User: The site on this bacterial DUF2004 domain-containing protein sets hydrophobic strands beside loops rich in aspartate and glutamate. How can an antibody Fv cover the greasy surface while accommodating so much negative charge?

Target sequence: MAKYGVILKLSYKGKAIEEADVPIIVDALDLEEVLRTLEEDREIQIELEDFASQNYGELEFDAWKPIKIFQFILTEDGDIDEDNEPNVVWEV

Starting Fv: VH: EVQLVESGGGVVQPGRSLRLSCAASGFDLELYAMHWVRQAPGKGPEWVAVIYPFGSITHSADSVKGRFTISRDNSFNTLYLQMNSLGPEDTAVYYCARQLFGFIRYRGQQAHRFWGQGTLVTVSS VL: QSVLTQPPSVSGAPGQRVTISCTGSSSNIGDGSSFHWYQQLPGRAPKLLIFDNNRRPSGVPDRFSGSKSGTSASLAITGLQTEDEAYYYCQSSEIDGKEAVFGGGTKVTVL

Backbone model:
């Protein structure tokens, strides 16, 4: 199990909104599962909606657009290694 | 090696403005939530403001809202605090601090892993 | 803002165990909150000692440990040493993630 950092942007009518970024952690086996989880996991969807309401409540948007995905380096105990920057594994 | 170095503190009269800088090295500033935390003489730390990784989300404590603005310049890897309408209650050592990774669903996201040495701001007539 | 209450001081002899409490209220500290601890030597910036209730950053000896119970937290220092004489602050994460709330601090004195 790996930990991925996903940078999402709010989008409206197919266009990403500048400066409207949402960074979230997803636990997954691989990149394909990250993308599926973002679409299907109800708890993640609720957390994204809560974050957007709190921080971007004045913006009109209709979707989330992933723009960058990191894979975190983990310690032997499976925690995020705060002393090492994550690796970019996908980018638009 | 991670380093944070604050500058710009000093003695100012009430009502004046001051801009603090925090030079970051050893990491990409954009990846982390960055904070200003202040500590008045003889008191515990008090959170002042945060700027979130990527984009431009900021939040500040009620005691400074409308007067203080946190910002960053990723090309110079530098964090700023613009302080306007300063009063005696703003007298403190001001620290910049790097949070643990600031992603939603990360339990330690508000812990301050690295701190600078601090810069003293004294508001006195 | 949340209020975290710490005893103003605790003391112990070298080699002994001391604990520091950090008491929150249920109105301000949610079930998903995490507690963090900082050591502050005189004239120095705070240093992260414990995060996410019980985790130690690299470089922190295992004689420092933390725990959470409900809306409260505890820091334990075993094998107390003279260099442990410092102020210790707890911090909680707010549910909305917007601000850090610090306790008032505890001075540890090594006898």
């Amino acid at each position: 199990m790996a930990k991925y950092g996903v940078i999402l942007k709010l989008s409206y009518k197919g266009k990403a909104i500048e400066e409207a970024d949402v960074p979230i952690i997803v636990d997954a086996l691989d990149l394909e599962e990250v993308l599926r989880t973002l679409e299907e996991d109800r708890e993640i969807q609720i957390e994204l909606e809560d974050f957007a309401s709190q921080n971007y409540g004045e913006l009109e948007f209709d979707a989330w657009k992933p723009i960058k995905i990191f894979q975190f380096i983990l310690t032997e105990d499976g925690d995020i290694d705060e002393d090492n920057e994550p690796n970019v594994v996908w980018e638009v | 090696e991670v380093q944070l170095v604050e500058s710009g503190g000093g003695v100012v009269q009430p009502g004046r403005s001051l801009r603090l800088s925090c030079a970051a090295s050893g990491f990409d500033l954009e990846l982390y939530a960055m904070h200003w935390v202040r500590q008045a003489p003889g008191k515990g730390p008090e959170w002042v403001a945060v700027i979130y990784p990527f984009g431009s989300i900021t939040h500040s404590a009620d005691s400074v809202k409308g007067r203080f603005t946190i910002s960053r310049d990723n090309s110079f890897n530098t964090l700023y605090l613009q302080m306007n309408s300063l009063g005696p209650e703003d007298t403190a050592v001001y620290y910049c601090a790097r949070q643990l990774f600031g992603f939603i669903r990360y339990r330690g996201q508000q812990a301050h892993r690295f701190w600078g040495q601090g810069t003293l701001v004294t508001v006195s007539s | 803002q949340s209020v975290l209450t710490q005893p103003p001081s605790v003391s112990g002899a070298p080699g002994q165990r001391v604990t520091i409490s950090c008491t929150g209220s249920s109105s301000n500290i949610g079930d998903g909150s995490s507690f963090h601890w900082y050591q502050q030597l005189p004239g120095r910036a705070p240093k992260l000692l414990i995060f996410d209730n019980n985790r130690r950053p690299s470089g922190v000896p295992d004689r420092f440990s933390g725990s959470k119970s409900g809306t409260s937290a505890s820091l334990a220092i075993t094998g107390l040493q003279t260099e442990d004489e410092a102020y210790y602050y707890c911090q909680s994460s707010e549910i909305d993630g917007k601000e850090a709330v610090f306790g008032g601090g505890t001075k540890v004195t090594v006898l």

Model: Burying nonpolar surface is generally favorable, while burying a carboxylate without a partner is costly. All structures and binding changes here are computed predictions, not laboratory measurements. Each variant is compared with the best design so far, called the reference, and numbering runs sequentially along each chain.

User: What does methionine in place of heavy-chain Leu100 do?

Model: The leucine rests against target Glu82. The mutation brings a large predicted loss, so the starting design remains the reference. No reliable pose emerges, leaving no contacts to explain why.

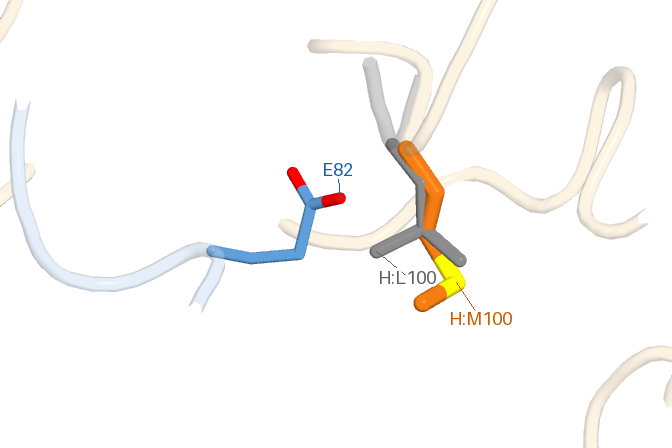
Methionine in place of heavy-chain Leu100 near target Glu82, with the old side chain gray, the new one orange and the target blue. Each close-up shows one of several predicted models, with close polar atoms joined by dashes; only those that persist from model to model count as bonds in the text.

User: And tryptophan in place of heavy-chain Phe103, with glycine in place of heavy-chain Arg105?

Model: Phe103 sits among target Gly5, Ile7, Pro23, Ile24, Ile25 and Phe72, while Arg105 touches target Ile24 and Ile25 and forms a salt bridge with Glu47. The pair gives a predicted gain and becomes the reference. Tryptophan keeps the ring's neighbors and adds target Phe70, while glycine gives up the bridge. The larger ring may cover the hydrophobic strands better, but neither mutation can be credited alone.

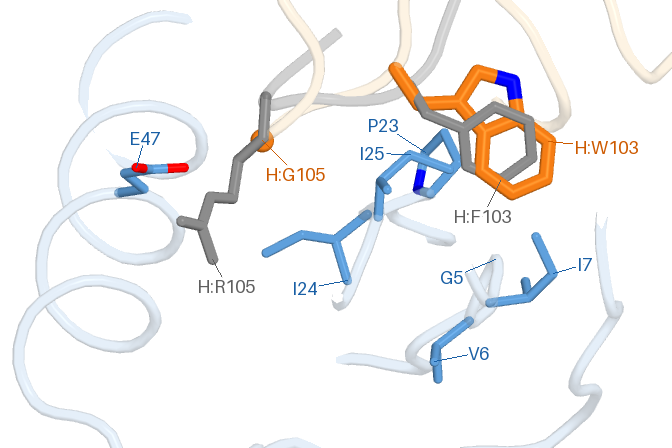
Tryptophan and glycine in place of heavy-chain Phe103 and Arg105, with target Ile7, Pro23, Ile25 and Glu47.

User: What about tyrosine in place of heavy-chain Phe101, with histidine in place of heavy-chain Tyr106?

Model: Phe101 contacts target Ile25, Phe72, Ile80 and Glu82. Tyr106 touches target Lys3, Ile25 and Ile80, hydrogen bonding to the Ile80 backbone. The result is a predicted loss. Tyr101 bonds to the backbone of target Asn84, but His106 retains only packing against Ile80. Both positions let go of Ile25, which may contribute.

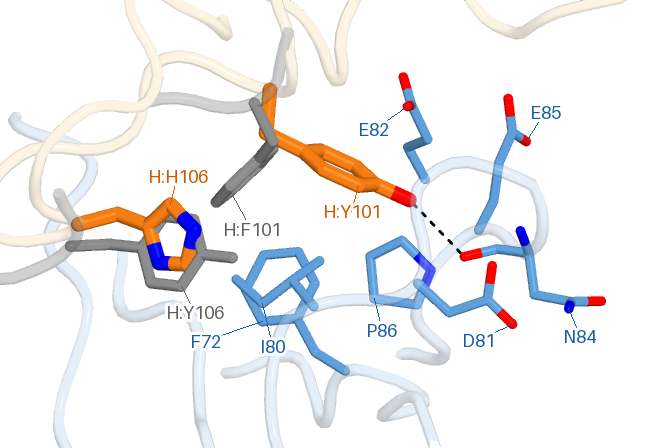
Tyrosine and histidine in place of heavy-chain Phe101 and Tyr106, with target Phe72, Ile80, Glu82 and Asn84.

User: How does phenylalanine in place of heavy-chain Ile104 fare?

Model: Ile104 pairs its backbone with target Pro23 and Ile25 and lies against Ile24, Glu47 and Phe51. A large predicted loss follows. The pairing survives, but heavy-chain Phe101 loses its backbone hydrogen bond to target Glu82. Perhaps the bulky ring displaces the loop, whereas beta-branched isoleucine suits a strand-like backbone.

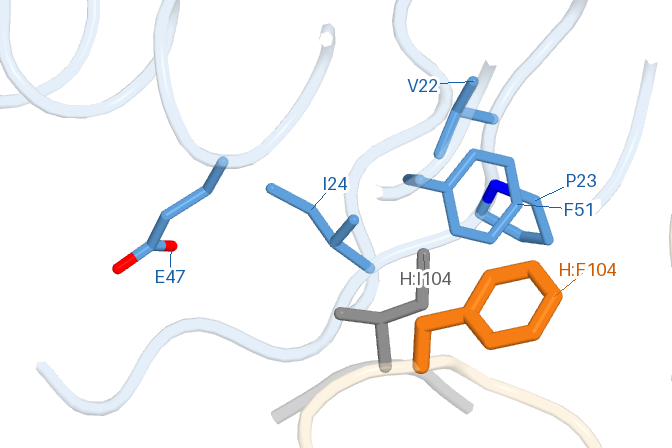
Phenylalanine in place of heavy-chain Ile104, with target Pro23, Ile24 and Phe51.

User: And histidine in place of heavy-chain Phe114?

Model: Phe114 only grazes target Asp83. The predicted loss is large. Histidine makes no lasting target contact, and heavy-chain Phe101 loses its contact with target Ile25 and its bond to Glu82. Phe114 may therefore support the binding loop from within the antibody.

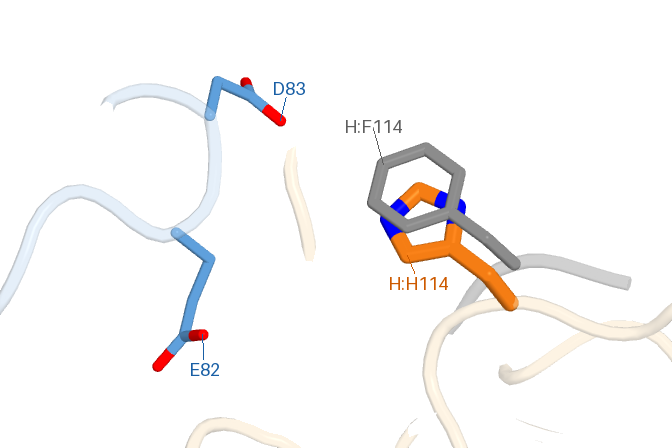
Histidine in place of heavy-chain Phe114, with target Glu82 and Asp83.

User: What happens with tyrosine in place of heavy-chain Phe101 and leucine in place of light-chain Arg55?

Model: Phe101 touches target Ile25, Phe72, Ile80 and Glu82, and Arg55 forms a salt bridge with target Asp79. This variant shows a large predicted loss. Tyr101 keeps only Ile80 and Glu82, leucine has no stable partner, and heavy-chain Ile104 loses its backbone bond to target Ile25. Removing the charge is a plausible cause, though the two effects are entangled.

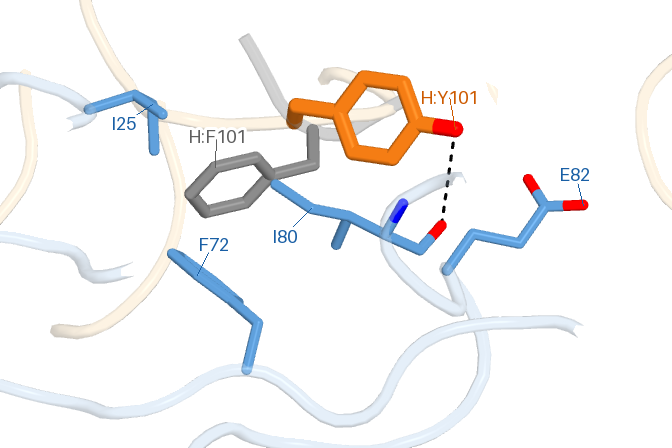
Tyrosine in place of heavy-chain Phe101, with target Ile25, Phe72, Ile80 and Glu82.

User: What about asparagine in place of heavy-chain Gly55?

Model: The glycine just brushes target Glu19 and Asp21. There is a predicted gain, and this variant becomes the reference. Asparagine hydrogen bonds to the backbone of target Asp21, probably adding an anchor along that strand.

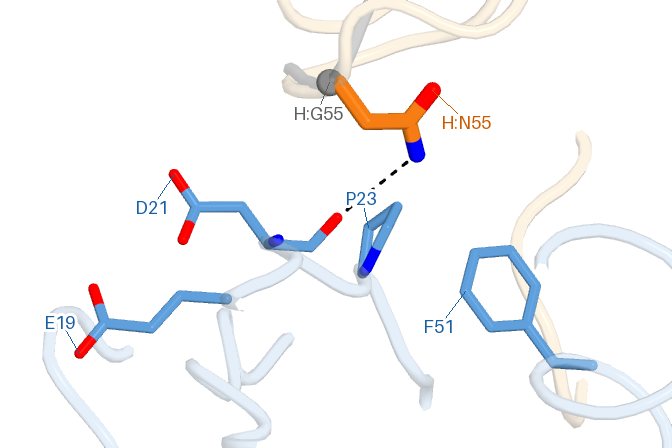
Asparagine in place of heavy-chain Gly55, with target Glu19, Asp21 and Pro23.

User: And tyrosine in place of light-chain Arg55?

Model: The arginine pairs with target Asp79. Replacing it causes a large predicted loss. Tyrosine finds no consistent contact, and although heavy-chain Arg107 picks up Asp79, that apparently does not compensate. As with leucine, the acidic loop seems to miss a positive charge at this position.

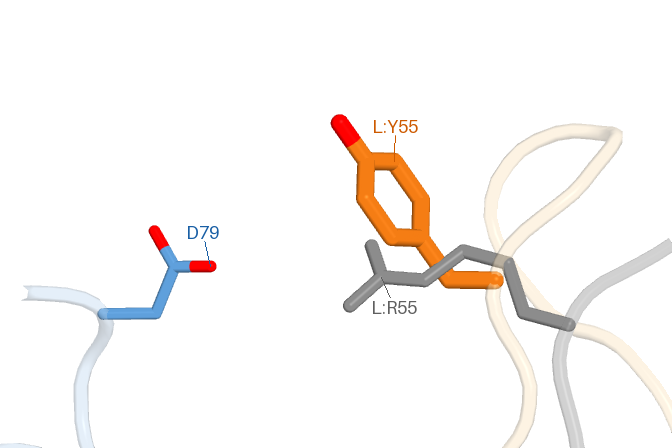
Tyrosine in place of light-chain Arg55, with target Asp79.

User: How about phenylalanine in place of heavy-chain Tyr32, with tyrosine in place of heavy-chain Arg113?

Model: Tyr32 hardly reaches target Glu82 and Glu85, while Arg113 forms a salt bridge with target Asp83. Together the mutations yield a predicted gain, and both join the reference. Phe32 settles against Glu82, and Tyr113 has no regular target contact. Heavy-chain Arg98 takes over the Asp83 bridge, and heavy-chain Val2 also meets that aspartate. This rearrangement may fit the acidic loop better, though each mutation's share is unknown.

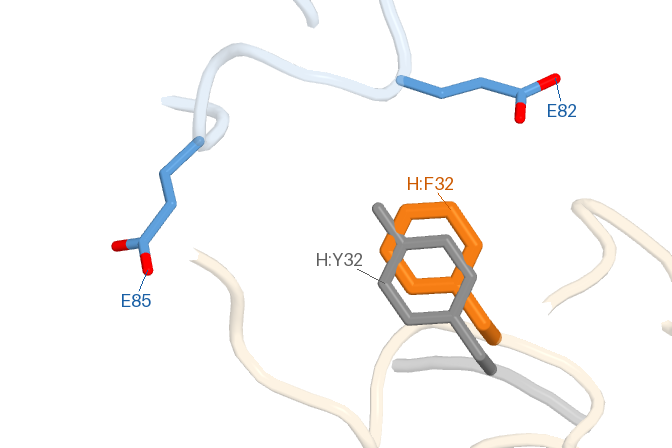
Phenylalanine in place of heavy-chain Tyr32, with target Glu82 and Glu85.

User: What about asparagine in place of heavy-chain Leu31, with glutamine in place of heavy-chain Tyr106?

Model: Leu31 lies against target Phe70 and Pro86, and Tyr106 against target Ile25 and Ile80. The outcome is a large predicted loss. The pose shifts, Asn31 disengages and Gln106 only skims Ile25. Polar amides probably make poor partners for these nonpolar patches, but either mutation could dominate.

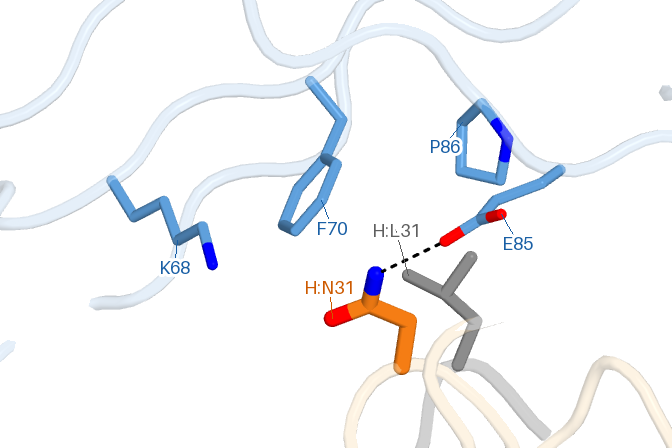
Asparagine in place of heavy-chain Leu31, with target Phe70, Glu85 and Pro86.

User: And threonine in place of heavy-chain Asp28, with arginine in place of light-chain Pro57?

Model: Asp28 makes marginal contact with target Glu85, and Pro57 has no persistent target partner. This comes out as a predicted loss. Threonine hydrogen bonds to Glu85, while arginine stays unengaged, so the contacts do not explain the result.

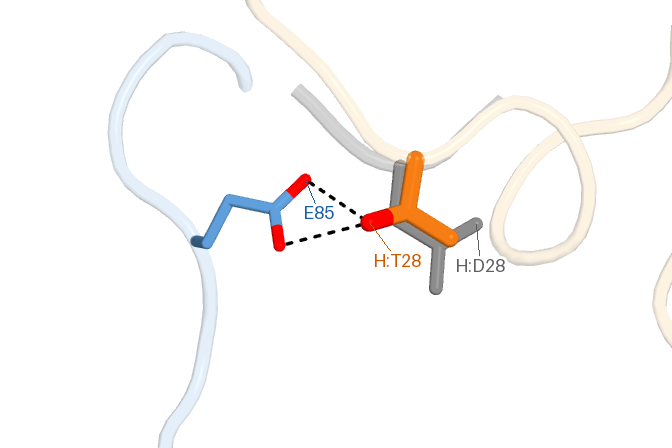
Threonine in place of heavy-chain Asp28, with target Glu85.

User: What does valine in place of heavy-chain Phe101 do?

Model: In the current reference, Phe101 no longer holds a stable target contact. Predicted binding is essentially unchanged, and the reference stays. Valine makes no such contact either, suggesting that the ring is dispensable in this background.

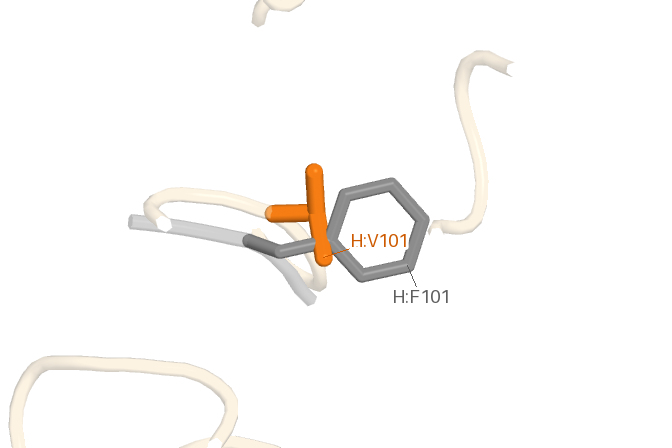
Valine in place of heavy-chain Phe101, with no target residue near enough to draw.

User: How about glycine in place of heavy-chain Asn55, with lysine in place of heavy-chain Leu100?

Model: The asparagine bonds to the backbone of target Asp21, and the leucine touches target Ile80 and Glu82. A large predicted loss results. Glycine drops that bond, lysine keeps only Glu82, and heavy-chain Arg98 loses its bond to the Glu82 backbone. Either mutation might be responsible.

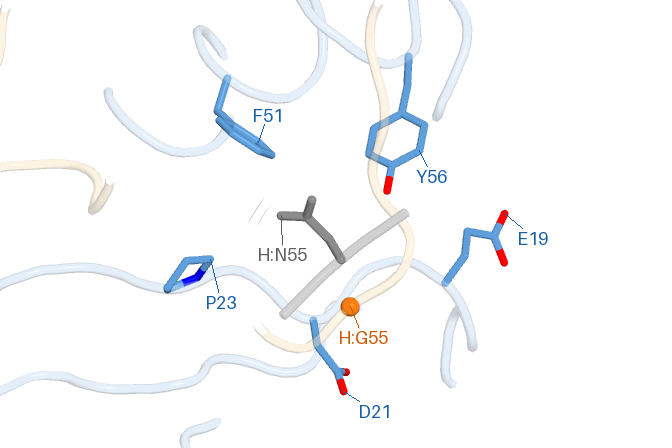
Glycine in place of heavy-chain Asn55, with target Glu19, Asp21 and Pro23.

User: And lysine in place of heavy-chain Leu100 alone?

Model: The leucine again starts against target Ile80 and Glu82. The predicted loss is large, so lysine alone suffices. It loses Ile80, and heavy-chain Arg98 no longer presses against Glu82. Since uncharged methionine also fares badly, leucine's compact, branched shape may be what matters, even beside an acid.

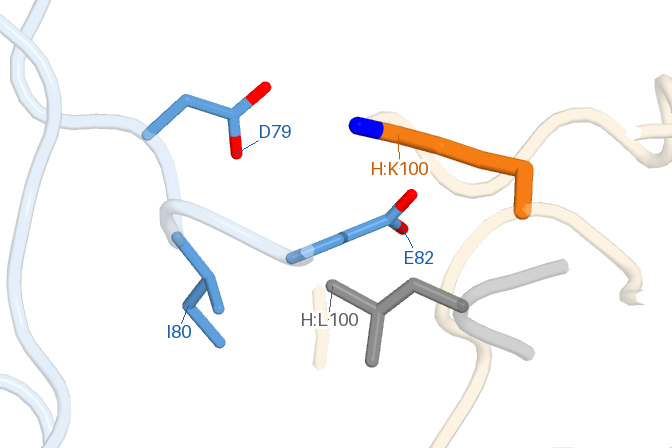
Lysine in place of heavy-chain Leu100, with target Asp79, Ile80 and Glu82.

User: What about threonine in place of heavy-chain Asp28, with isoleucine in place of heavy-chain Leu31?

Model: Asp28 grazes target Glu85, and Leu31 contacts target Phe70 and Pro86. The prediction is about level, so the reference stands. Threonine again bonds to Glu85, while isoleucine keeps Pro86 and trades Phe70 for target Phe72. Hydrophobic cover seems preserved, and the new bonds may merely replace bonds to water.

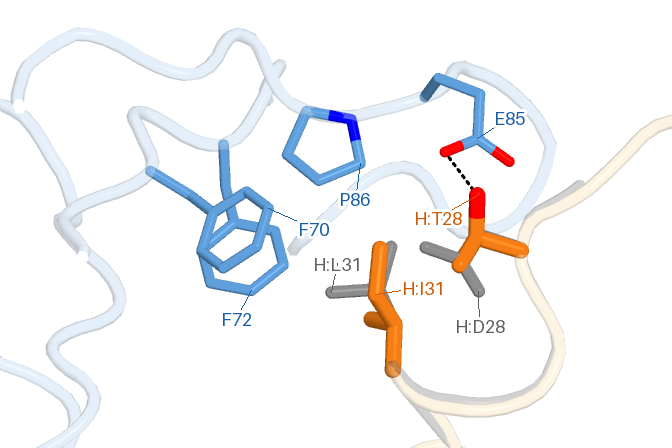
Threonine and isoleucine in place of heavy-chain Asp28 and Leu31, with target Phe70, Phe72, Glu85 and Pro86.

User: Which design is best overall?

Model: It carries heavy-chain Phe32, Asn55, Trp103, Gly105 and Tyr113, with the light chain unchanged. Its interface is confidently modelled, and its predicted gain over the start is large.

Final Fv: VH: EVQLVESGGGVVQPGRSLRLSCAASGFDLELFAMHWVRQAPGKGPEWVAVIYPFNSITHSADSVKGRFTISRDNSFNTLYLQMNSLGPEDTAVYYCARQLFGWIGYRGQQAHYFWGQGTLVTVSS VL: QSVLTQPPSVSGAPGQRVTISCTGSSSNIGDGSSFHWYQQLPGRAPKLLIFDNNRRPSGVPDRFSGSKSGTSASLAITGLQTEDEAYYYCQSSEIDGKEAVFGGGTKVTVL

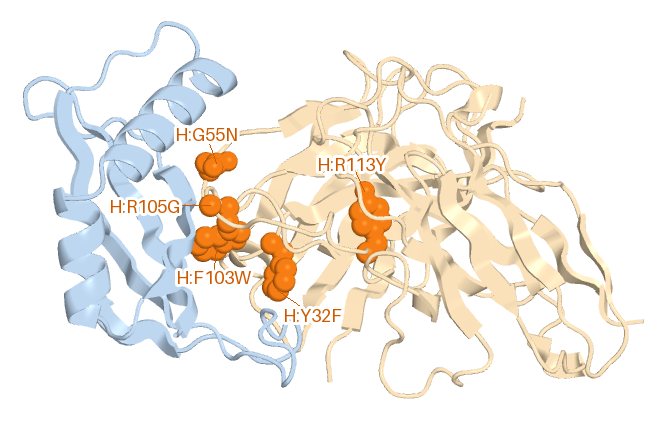
The final complex, with the target pale blue, the binder pale orange and side chains that differ from the start as orange spheres.

User: So what does this target want from a binder?

Model: The predictions favor a hydrophobic center: a large aromatic at heavy-chain 103 over the target's strands, and isoleucine at heavy-chain 104 pairing its backbone with target Pro23 and Ile25. Heavy-chain Leu31, Phe54, Ile57, Leu100 and Tyr106 cover the surrounding nonpolar patches, and heavy-chain Asn55 adds a hydrogen bond to the target backbone. Arginines meet the acidic loop, light-chain Arg55 at target Asp77 and Asp79, and heavy-chain Arg98 at target Glu82 and Asp83.

They disfavor long, flexible side chains at heavy-chain 100, phenylalanine at heavy-chain 104, histidine at heavy-chain 114, amides at heavy-chain 31 and 106 together, and losing the charge at light-chain 55. Positive charge appears useful where it is well placed to pair with an acid, but not at the expense of close hydrophobic packing.